The binder covers a patch of helices and loops on an Rrf2 family transcriptional regulator from a Hydrogenedentes bacterium, where exposed hydrophobic side chains lie beside charged ones. Nothing here has been tested at the bench: structures and binding effects alike are model predictions.

Target: MNFYSGDQMEYSLYSIWFPNFRRIAEMFSNTTIVAIQCVLLIAKIQKDKPIPHETLSQHIDISASYLSKILTTLVKSGILIAHRGPSGGFTLSTPPELITLLDIVEACEGKILGDYCSDTNDLEKVCNYHRAMLEVRTSLIKTLKKWDVKRLLEKPLPHKDIYDKVNCKMKCLNTERKNYITPTRNFK

Starting binder: SSEIQKVYKKVLEVIKESGVDVDVDELAKVSPSSLSEMQDALNKEFEKVSDDADARVAESGGKVYWVKFRMSPSRTQTNIKVDGDKLDVIVTKN

Modelled complex:
């Protein structure tokens, strides 16, 4: 390959455009990411009143119908409560410290990938691929249980020094118009 | 405290009625004195049954106590709210 012609920048961009490795390691769907955004946003804004669909739409840039489907999933799973009427909207069903990433992920994705064998405790008799997949699943579940909504909101946004330099998935949590500067203290 | 232990007894009755395969007799041997001790006791026994089981405990508004536990693969979540003598239990299957 001739890399010192006028086309060298194009070859570098081409290799970046075809990395399939990230798609193999995809953790969560866009639906799940939006569900996490919805739950965190409701928890951050909620004081004693339901959060209207329109308020969520102002912070989360997706179609109204797609947002409605995600909110319905979260209500059916028991994470949110839907309130009818002109003062209606959505609230958390429990205090935020009781809602974990595991709850939200399983509401959206279903059961996290299980073992290739059913319920066995005899690791000496399973193949090493089974042992490896069990370790992956166990580590994933443990991490998702560790991160509850209250803990996530202790630092909802990137540090101000890097805020404009990074593409954080949670920038929709910037509620400066509502003056929520240190949200972790406000959720106790 | 005696309030925590009263809540714990109510939670154990919910667990017993739920049919979850947890050793309620082992849970009954514990007398937790804090929310943290209650949560740890529940999770110690739940982890024996399912590695993705999760029990979480909180207090809100002074004297309202919340207990949530979930077990996969059943995808059953149980929310318990205790407000004095009032007990509200919601079971959600996703």
């Amino acid at each position: 390959m001739n890399f010192y012609s006028g086309d060298q920048m194009e070859y570098s961009l081409y290799s970046i455009w075809f990395p399939n490795f990230r798609r193999i390691a995809e953790m969560f769907s866009n639906t799940t990411i939006v569900a996490i955004q919805c739950v965190l946003l409701i928890a951050k804004i909620q004081k004693d009143k339901p959060i209207p669909h329109e308020t969520l739409s102002q912070h989360i840039d997706i179609s109204a119908s797609y947002l409605s489907k995600i909110l319905t999933t979260l209500v059916k799973s028991g994470i949110l409560i839907a309130h009818r009427g002109p003062s209606g909207g959505f609230t958390l069903s429990t205090p935020p410290e009781l809602i974990t990433l595991l709850d939200i992920v399983e509401a959206c994705e279903g059961k996290i990938l299980g073992d290739y064998c059913s319920d066995t405790n005899d690791l000496e008799k399973v193949c090493n691929y089974h042992r490896a997949m069990l370790e992956v699943r166990t580590s994933l579940i443990k991490t998702l249980k560790k991160w509850d909504v209250k803990r996530l909101l202790e630092k909802p946004l990137p540090h101000k020094d890097i805020y404009d330099k990074v593409n954080c998935k949670m920038k929709c949590l910037n509620t400066e118009r509502k003056n929520y500067i240190t949200p972790t203290r406000n959720f106790k | 405290s005696s309030e925590i232990q009263k809540v714990y007894k109510k939670v154990l009755e919910v667990i017993k009625e739920s049919g979850v395969d947890v050793d309620v007799d082992e849970l009954a041997k514990v007398s937790p004195s804090s929310l943290s001790e209650m949560q740890d006791a529940l999770n110690k026994e739940f982890e024996k049954v399912s590695d993705d089981a999760d029990a979480r405990v909180a207090e809100s508004g002074g004297k309202v106590y919340w207990v949530k536990f979930r077990m996969s693969p059943s995808r059953t979540q149980t929310n318990i709210k205790v407000d004095g003598d009032k007990l509200d239990v919601i079971v959600t299957k996703n």

At the start, the binder lays its strands across the target's Pro95, Leu98 and Asp103, while a loop reaches the target's Arg137. Each trial changes the reference, the best binder so far, which stays in place unless beaten.

## Trial 1: Strand 1

What do R56Y and A58M do?

Result: The pair is predicted to weaken binding. Arg56 forms a salt bridge with the target's Asp148 and hydrogen bonds to its backbone; tyrosine only rests against its Leu98. Met58 adds contact with the target's Pro95, probably too little to compensate.

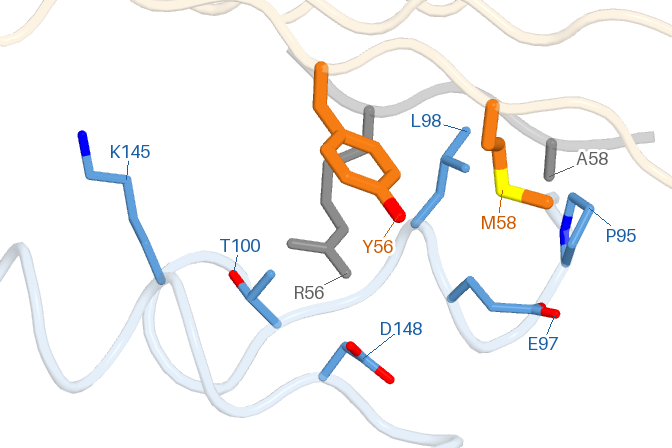
R56Y and A58M near the target's Leu98 and Asp148, with old side chains gray, new ones orange and target residues blue. Throughout, dashed lines are the polar contacts of just the one model drawn; a bond that most other predictions lack is treated as absent in the text.

## Trial 2: Helix 3 and the terminus

How do V49L and N94W fare?

Result: They are predicted to strengthen binding, and both enter the reference. Asn94 touches the target's Ser77, and tryptophan's broad ring also reaches its Glu106, a plausible source of the gain. Position 49 has no lasting target contact either way.

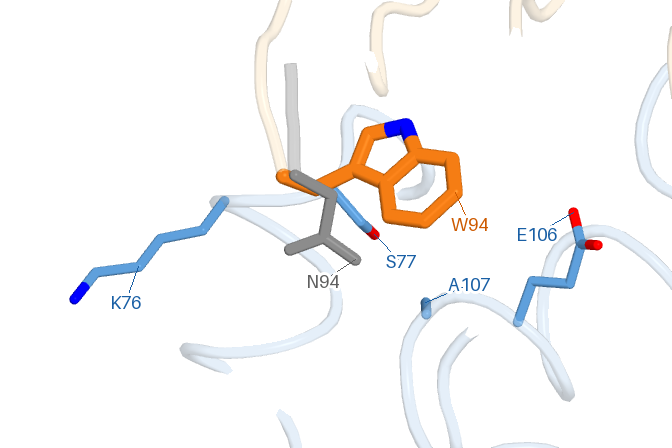
N94W beside the target's Ser77 and Glu106.

## Trial 3: Helix 3 and strand 2

What about L35A with K68R?

Result: Predicted binding weakens sharply. Arginine keeps lysine's contacts with the target's Leu98 and Asp103, so these do not explain the drop. Position 35 lies off the interface, where alanine might loosen the binder's fold.

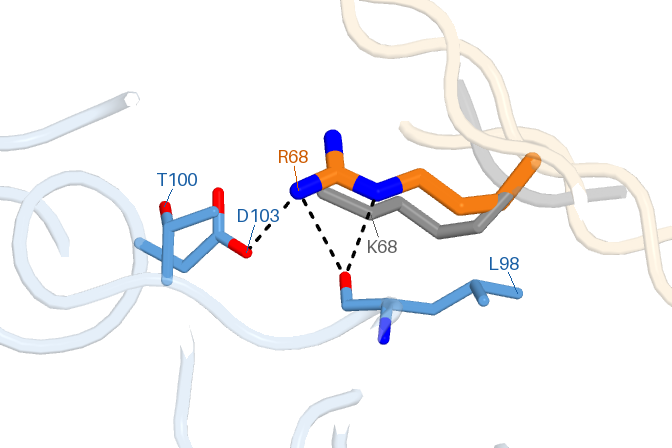
K68R with the target's Leu98 and Asp103.

## Trial 4: The arginines

What follows from R56I and R70T?

Result: Binding is predicted to weaken greatly, and the model cannot place the binder reliably. Arg56 pairs with the target's Asp148, and Arg70 with its Asp103 and Glu106. Shorter, neutral replacements cannot form those salt bridges.

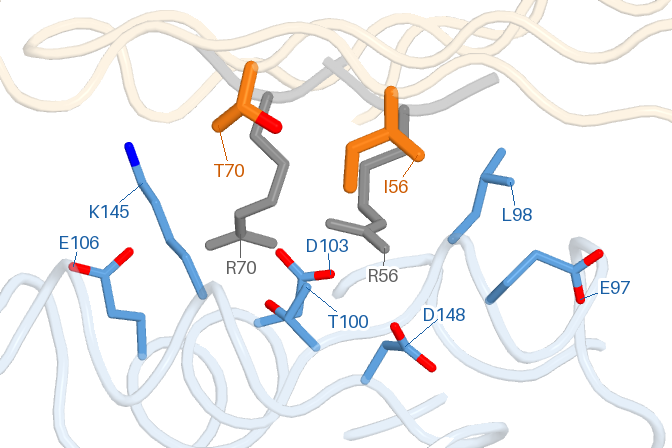
R56I and R70T near the target's Asp103, Glu106 and Asp148.

## Trial 5: Across the sheet

How does the binder take D54E, K68F, R70Q and R75Q?

Result: The model predicts much weaker binding, with an uncertain pose. Lys68 and Arg70 both offset the target's Asp103. Removing their charges while keeping an acid nearby at 54 probably leaves repulsion unbalanced. Arg75 only grazes the target.

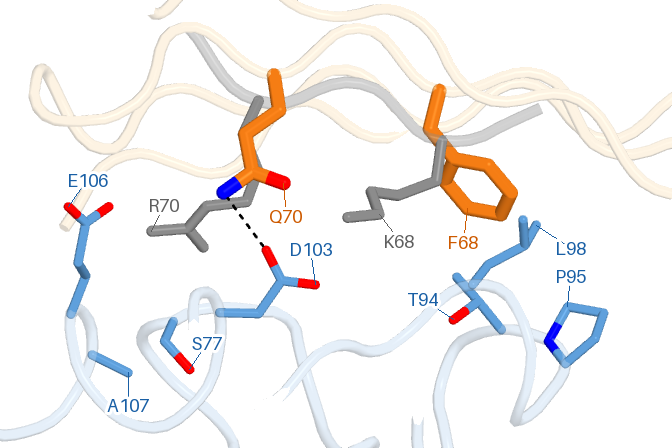
R70Q and K68F near the target's Leu98, Asp103 and Glu106.

## Trial 6: Loop and strands

What happens with D52N, A58P, W66F and R70Q?

Result: Binding is predicted to weaken steeply, and no reliable placement emerges. The changes remove charges facing the target's Arg137 and Asp103 and shrink the ring over its Pro95. Proline may also disrupt the binder's strand 1.

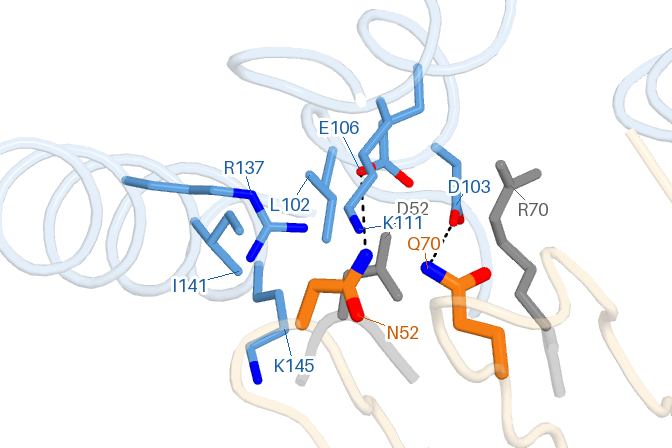
D52N and R70Q near the target's Asp103, Glu106 and Arg137.

## Trial 7: Neighboring strands

What is the effect of R56M and K68Y?

Result: Far weaker binding is predicted, with the docking left unresolved. Both original residues lie against the target's Leu98 while reaching its acids, Asp148 and Asp103. Methionine and tyrosine could supply packing, but no charge.

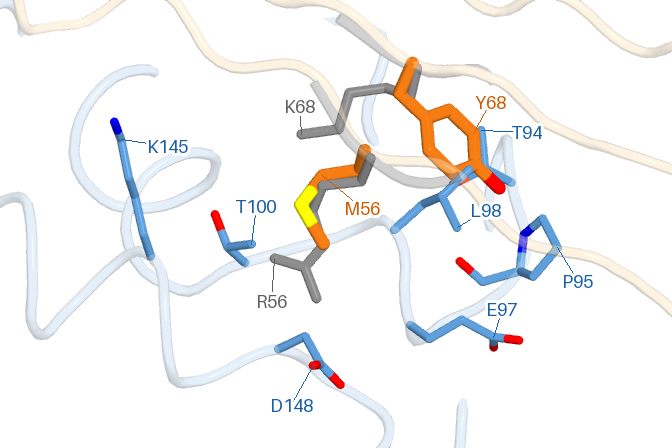
R56M and K68Y overlaid on the earlier pose, near the target's Leu98 and Asp148.

## Trial 8: Positions 51 and 70

How do D51N and R70Y compare?

Result: They are predicted to weaken binding considerably. Asn51 hydrogen-bonds to the target's Arg137 and Thr138, and Tyr70 to its Glu106. Both positions give up salt bridges, for which neutral hydrogen bonds seem a poor exchange.

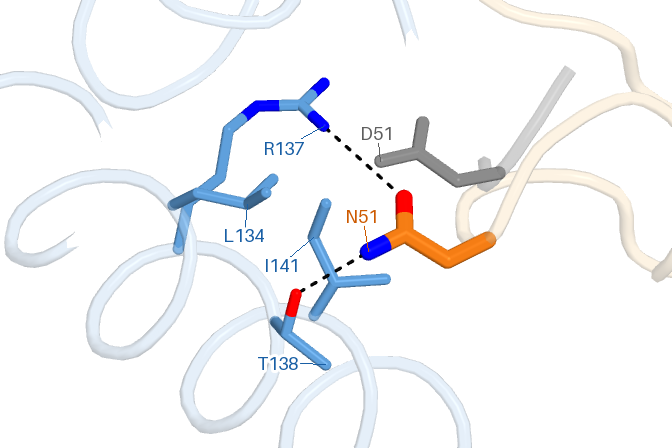
D51N beside the target's Arg137 and Thr138.

## Trial 9: Around the aspartates

What comes of D52E, D54I, A58M and N79D?

Result: Predicted binding weakens drastically, and the binder's position is unclear. Glutamate lengthens an acid already near the target's Glu106, isoleucine replaces one beside its Lys145, and Asp79 brings charge where asparagine hydrogen-bonds to its Ser93. Neither these nor Met58 can be singled out.

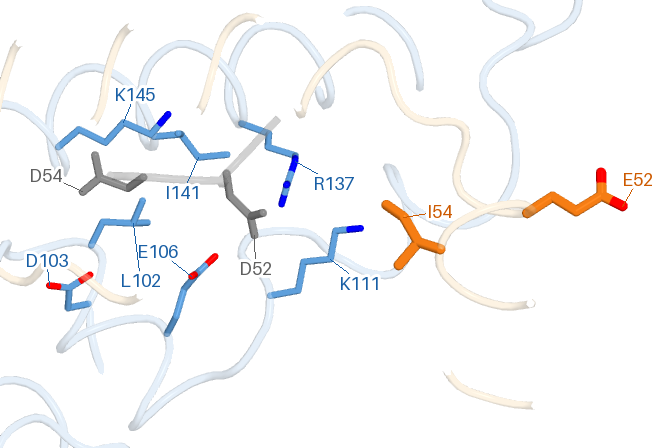
D52E and D54I overlaid on the earlier pose, near the target's Glu106, Arg137 and Lys145.

## Trial 10: Positions 23 and 58

What do D23N and A58L bring?

Result: The model predicts that they strengthen binding, so both join the reference. Leucine keeps alanine's contacts with the target's Glu97 and Leu98 and extends to its Pro95, while the binder's Trp66 now meets that same Leu98. This fuller hydrophobic packing may outweigh Arg56's lost salt bridge. Position 23 stays off the interface.

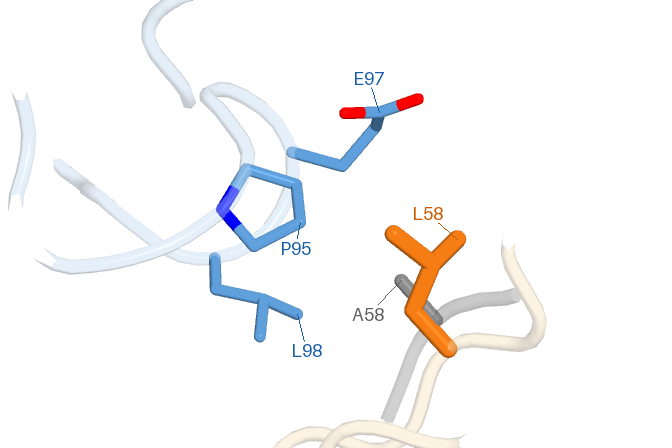
A58L against the target's Pro95, Glu97 and Leu98.

## Trial 11: The periphery

Do V57L and K93F matter?

Result: They are predicted to weaken binding greatly, leaving no trustworthy pose. Val57 merely brushes the target's Leu98, and Lys93 its Lys76, so the contacts offer little explanation.

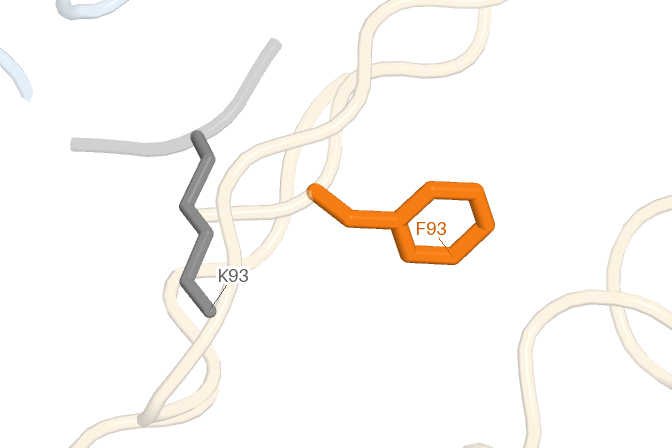
K93F overlaid on the earlier pose, with no target residue close enough to draw.

## Trial 12: The loop before strand 1

Where do D52Y and A53V lead?

Result: Much weaker binding is predicted. Tyr52 rests on the target's Leu102, abandoning aspartate's salt bridge to its Arg137 and packing on its Ile141. Val53 keeps the backbone hydrogen bond to the target's Lys145, making position 52 the likelier cause.

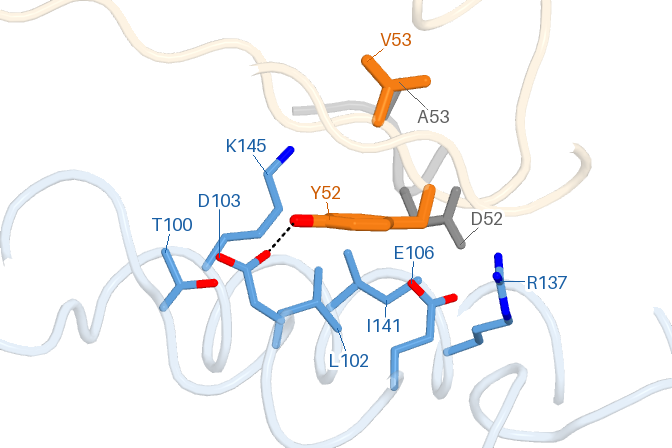
D52Y and A53V near the target's Leu102, Arg137 and Lys145.

## Trial 13: Loops and basic residues

What about A53I, R56K, K68N and S72E?

Result: Binding is predicted to weaken severely, with no dependable placement. Asn68 cannot form a salt bridge with the target's Asp103, and Lys56 offers fewer hydrogen-bond donors than arginine. Any part played by the two loop changes is unclear.

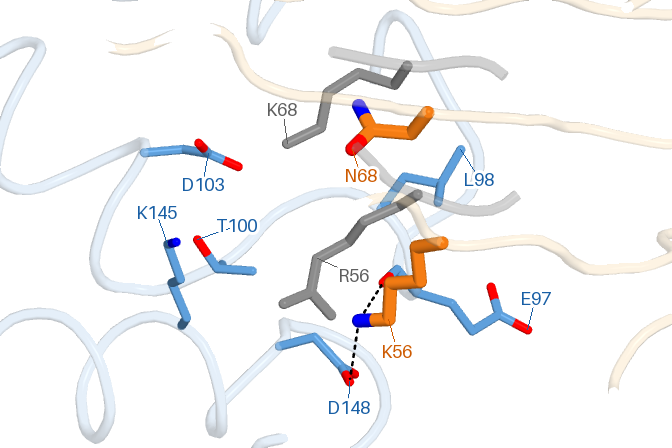
R56K and K68N near the target's Leu98, Asp103 and Asp148.

## Trial 14: Strands 1 and 4

How do R56E and K93T turn out?

Result: Predicted binding weakens substantially. Glu56 scarcely reaches the target's Leu98, loses arginine's hydrogen bond to its Lys145 backbone, and may be repelled by its Asp148. Thr93, like lysine, only skims the target's Lys76.

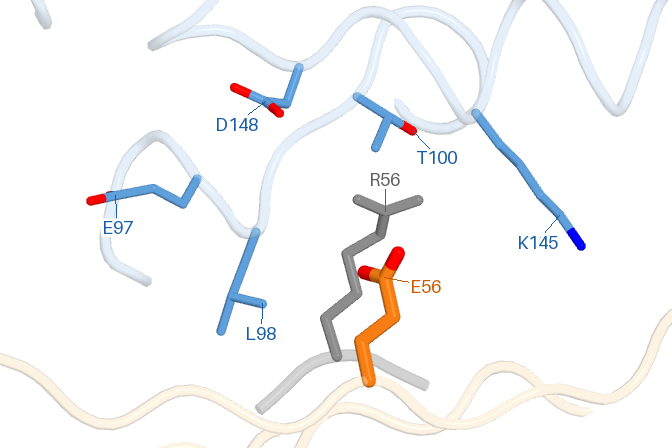
R56E near the target's Leu98, Lys145 and Asp148.

## Trial 15: Positions 51 and 54

What happens under D51Q and D54W?

Result: The pair is predicted to weaken binding sharply, and the pose becomes doubtful. Glutamine lacks the charge that pairs Asp51 with the target's Arg137, and tryptophan may be too bulky beside its Lys145.

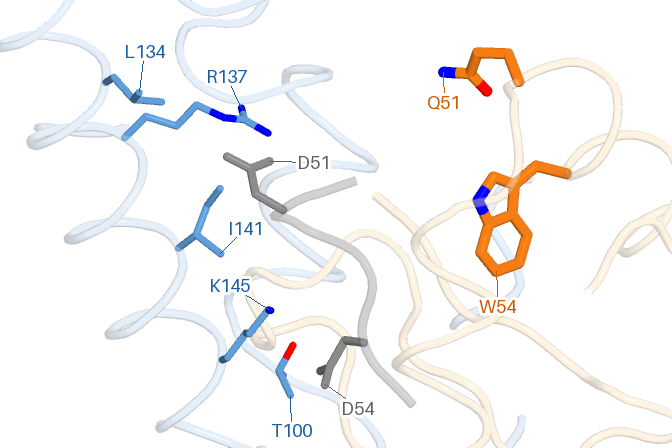
D51Q and D54W overlaid on the earlier pose, near the target's Arg137 and Lys145.

## Trial 16: Scattered positions

What do A53S, D54Y, M71Q and I90T do together?

Result: They are predicted to strengthen binding, and all enter the reference. Where Asp54 only touches the target's Lys145, tyrosine also packs against its Thr100 and Leu102 and hydrogen-bonds to its Thr100 and Asp103. Arg56 regains its salt bridge. Ser53 loses a backbone hydrogen bond, and positions 71 and 90 make no steady contact, so Tyr54 is the likeliest contributor, though it is not tested alone.

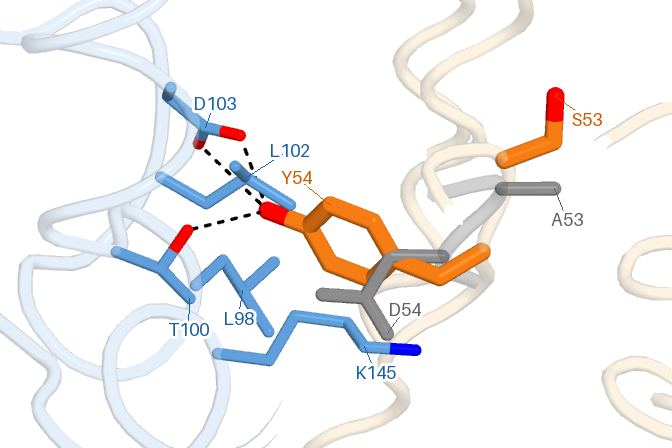
D54Y and A53S near the target's Thr100, Leu102, Asp103 and Lys145.

## Trial 17: Rings and charges

How do Y54V, K68E, R70N and W94F fare?

Result: Far weaker binding is predicted, without a convincing pose. Residues 54, 68 and 70 all engage the target's Asp103; the changes remove those partners and put a like charge beside it. Phenylalanine also shrinks the ring against the target's Ser77 and Glu106.

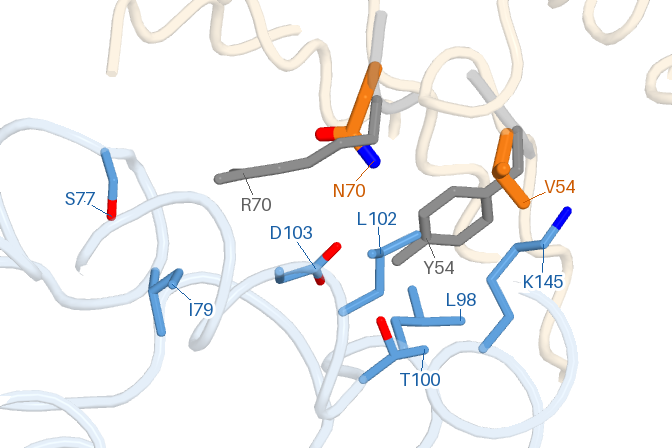
Y54V and R70N overlaid on the earlier pose, near the target's Thr100, Leu102 and Asp103.

## Trial 18: Strands 1 and 3

What follows from R56H, V57A, L58R and R75E?

Result: Binding is predicted to weaken greatly, and the placement is unreliable. Histidine probably cannot reach the target's Asp148, while Arg58 brings charge to its hydrophobic Pro95 and Leu98. Val57 and Arg75 have little or no target contact to lose.

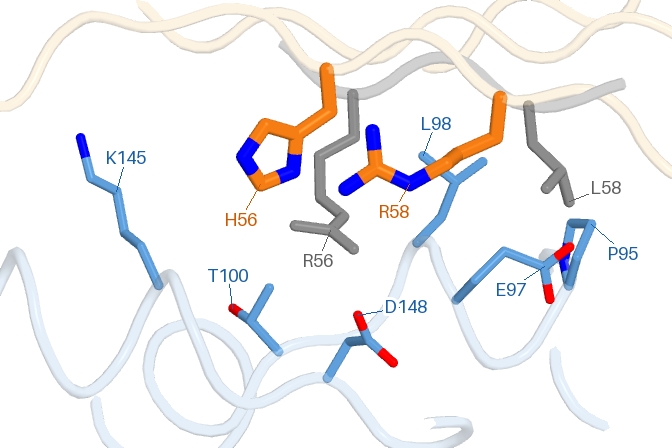
R56H and L58R near the target's Pro95, Leu98 and Asp148.

## What the target wants

The best design comes from trial 16. It carries D23N, V49L, A53S, D54Y, A58L, M71Q, I90T and N94W, and is predicted to bind far more strongly than the start, with a confidently modelled interface.

Final binder: SSEIQKVYKKVLEVIKESGVDVNVDELAKVSPSSLSEMQDALNKEFEKLSDDSYARVLESGGKVYWVKFRQSPSRTQTNIKVDGDKLDVTVTKW

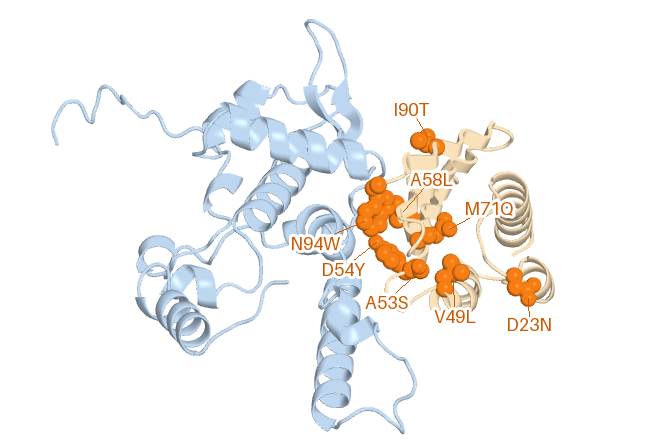
The final complex, with the target pale blue, the binder pale orange and changed side chains as orange spheres.

The predictions favor hydrophobic packing framed by complementary charges. The binder's Leu58 and Trp66 cover the target's Pro95 and Leu98, while Trp94 lies against the target's Ser77 and Glu106. At binder position 54, tyrosine suits the target's Thr100, Leu102 and Asp103 by offering both a ring and a hydroxyl.

Around that packing, the predictions favor keeping the binder's Arg56 for the target's Asp148 and nearby backbone, Lys68 and Arg70 for the target's Asp103, and Asp51 and Asp52 for the target's Arg137. They argue against neutralizing or reversing these charges, and even same-charge swaps appear only in designs predicted to bind more weakly. Because every trial combines changes, these preferences are inferences about each position.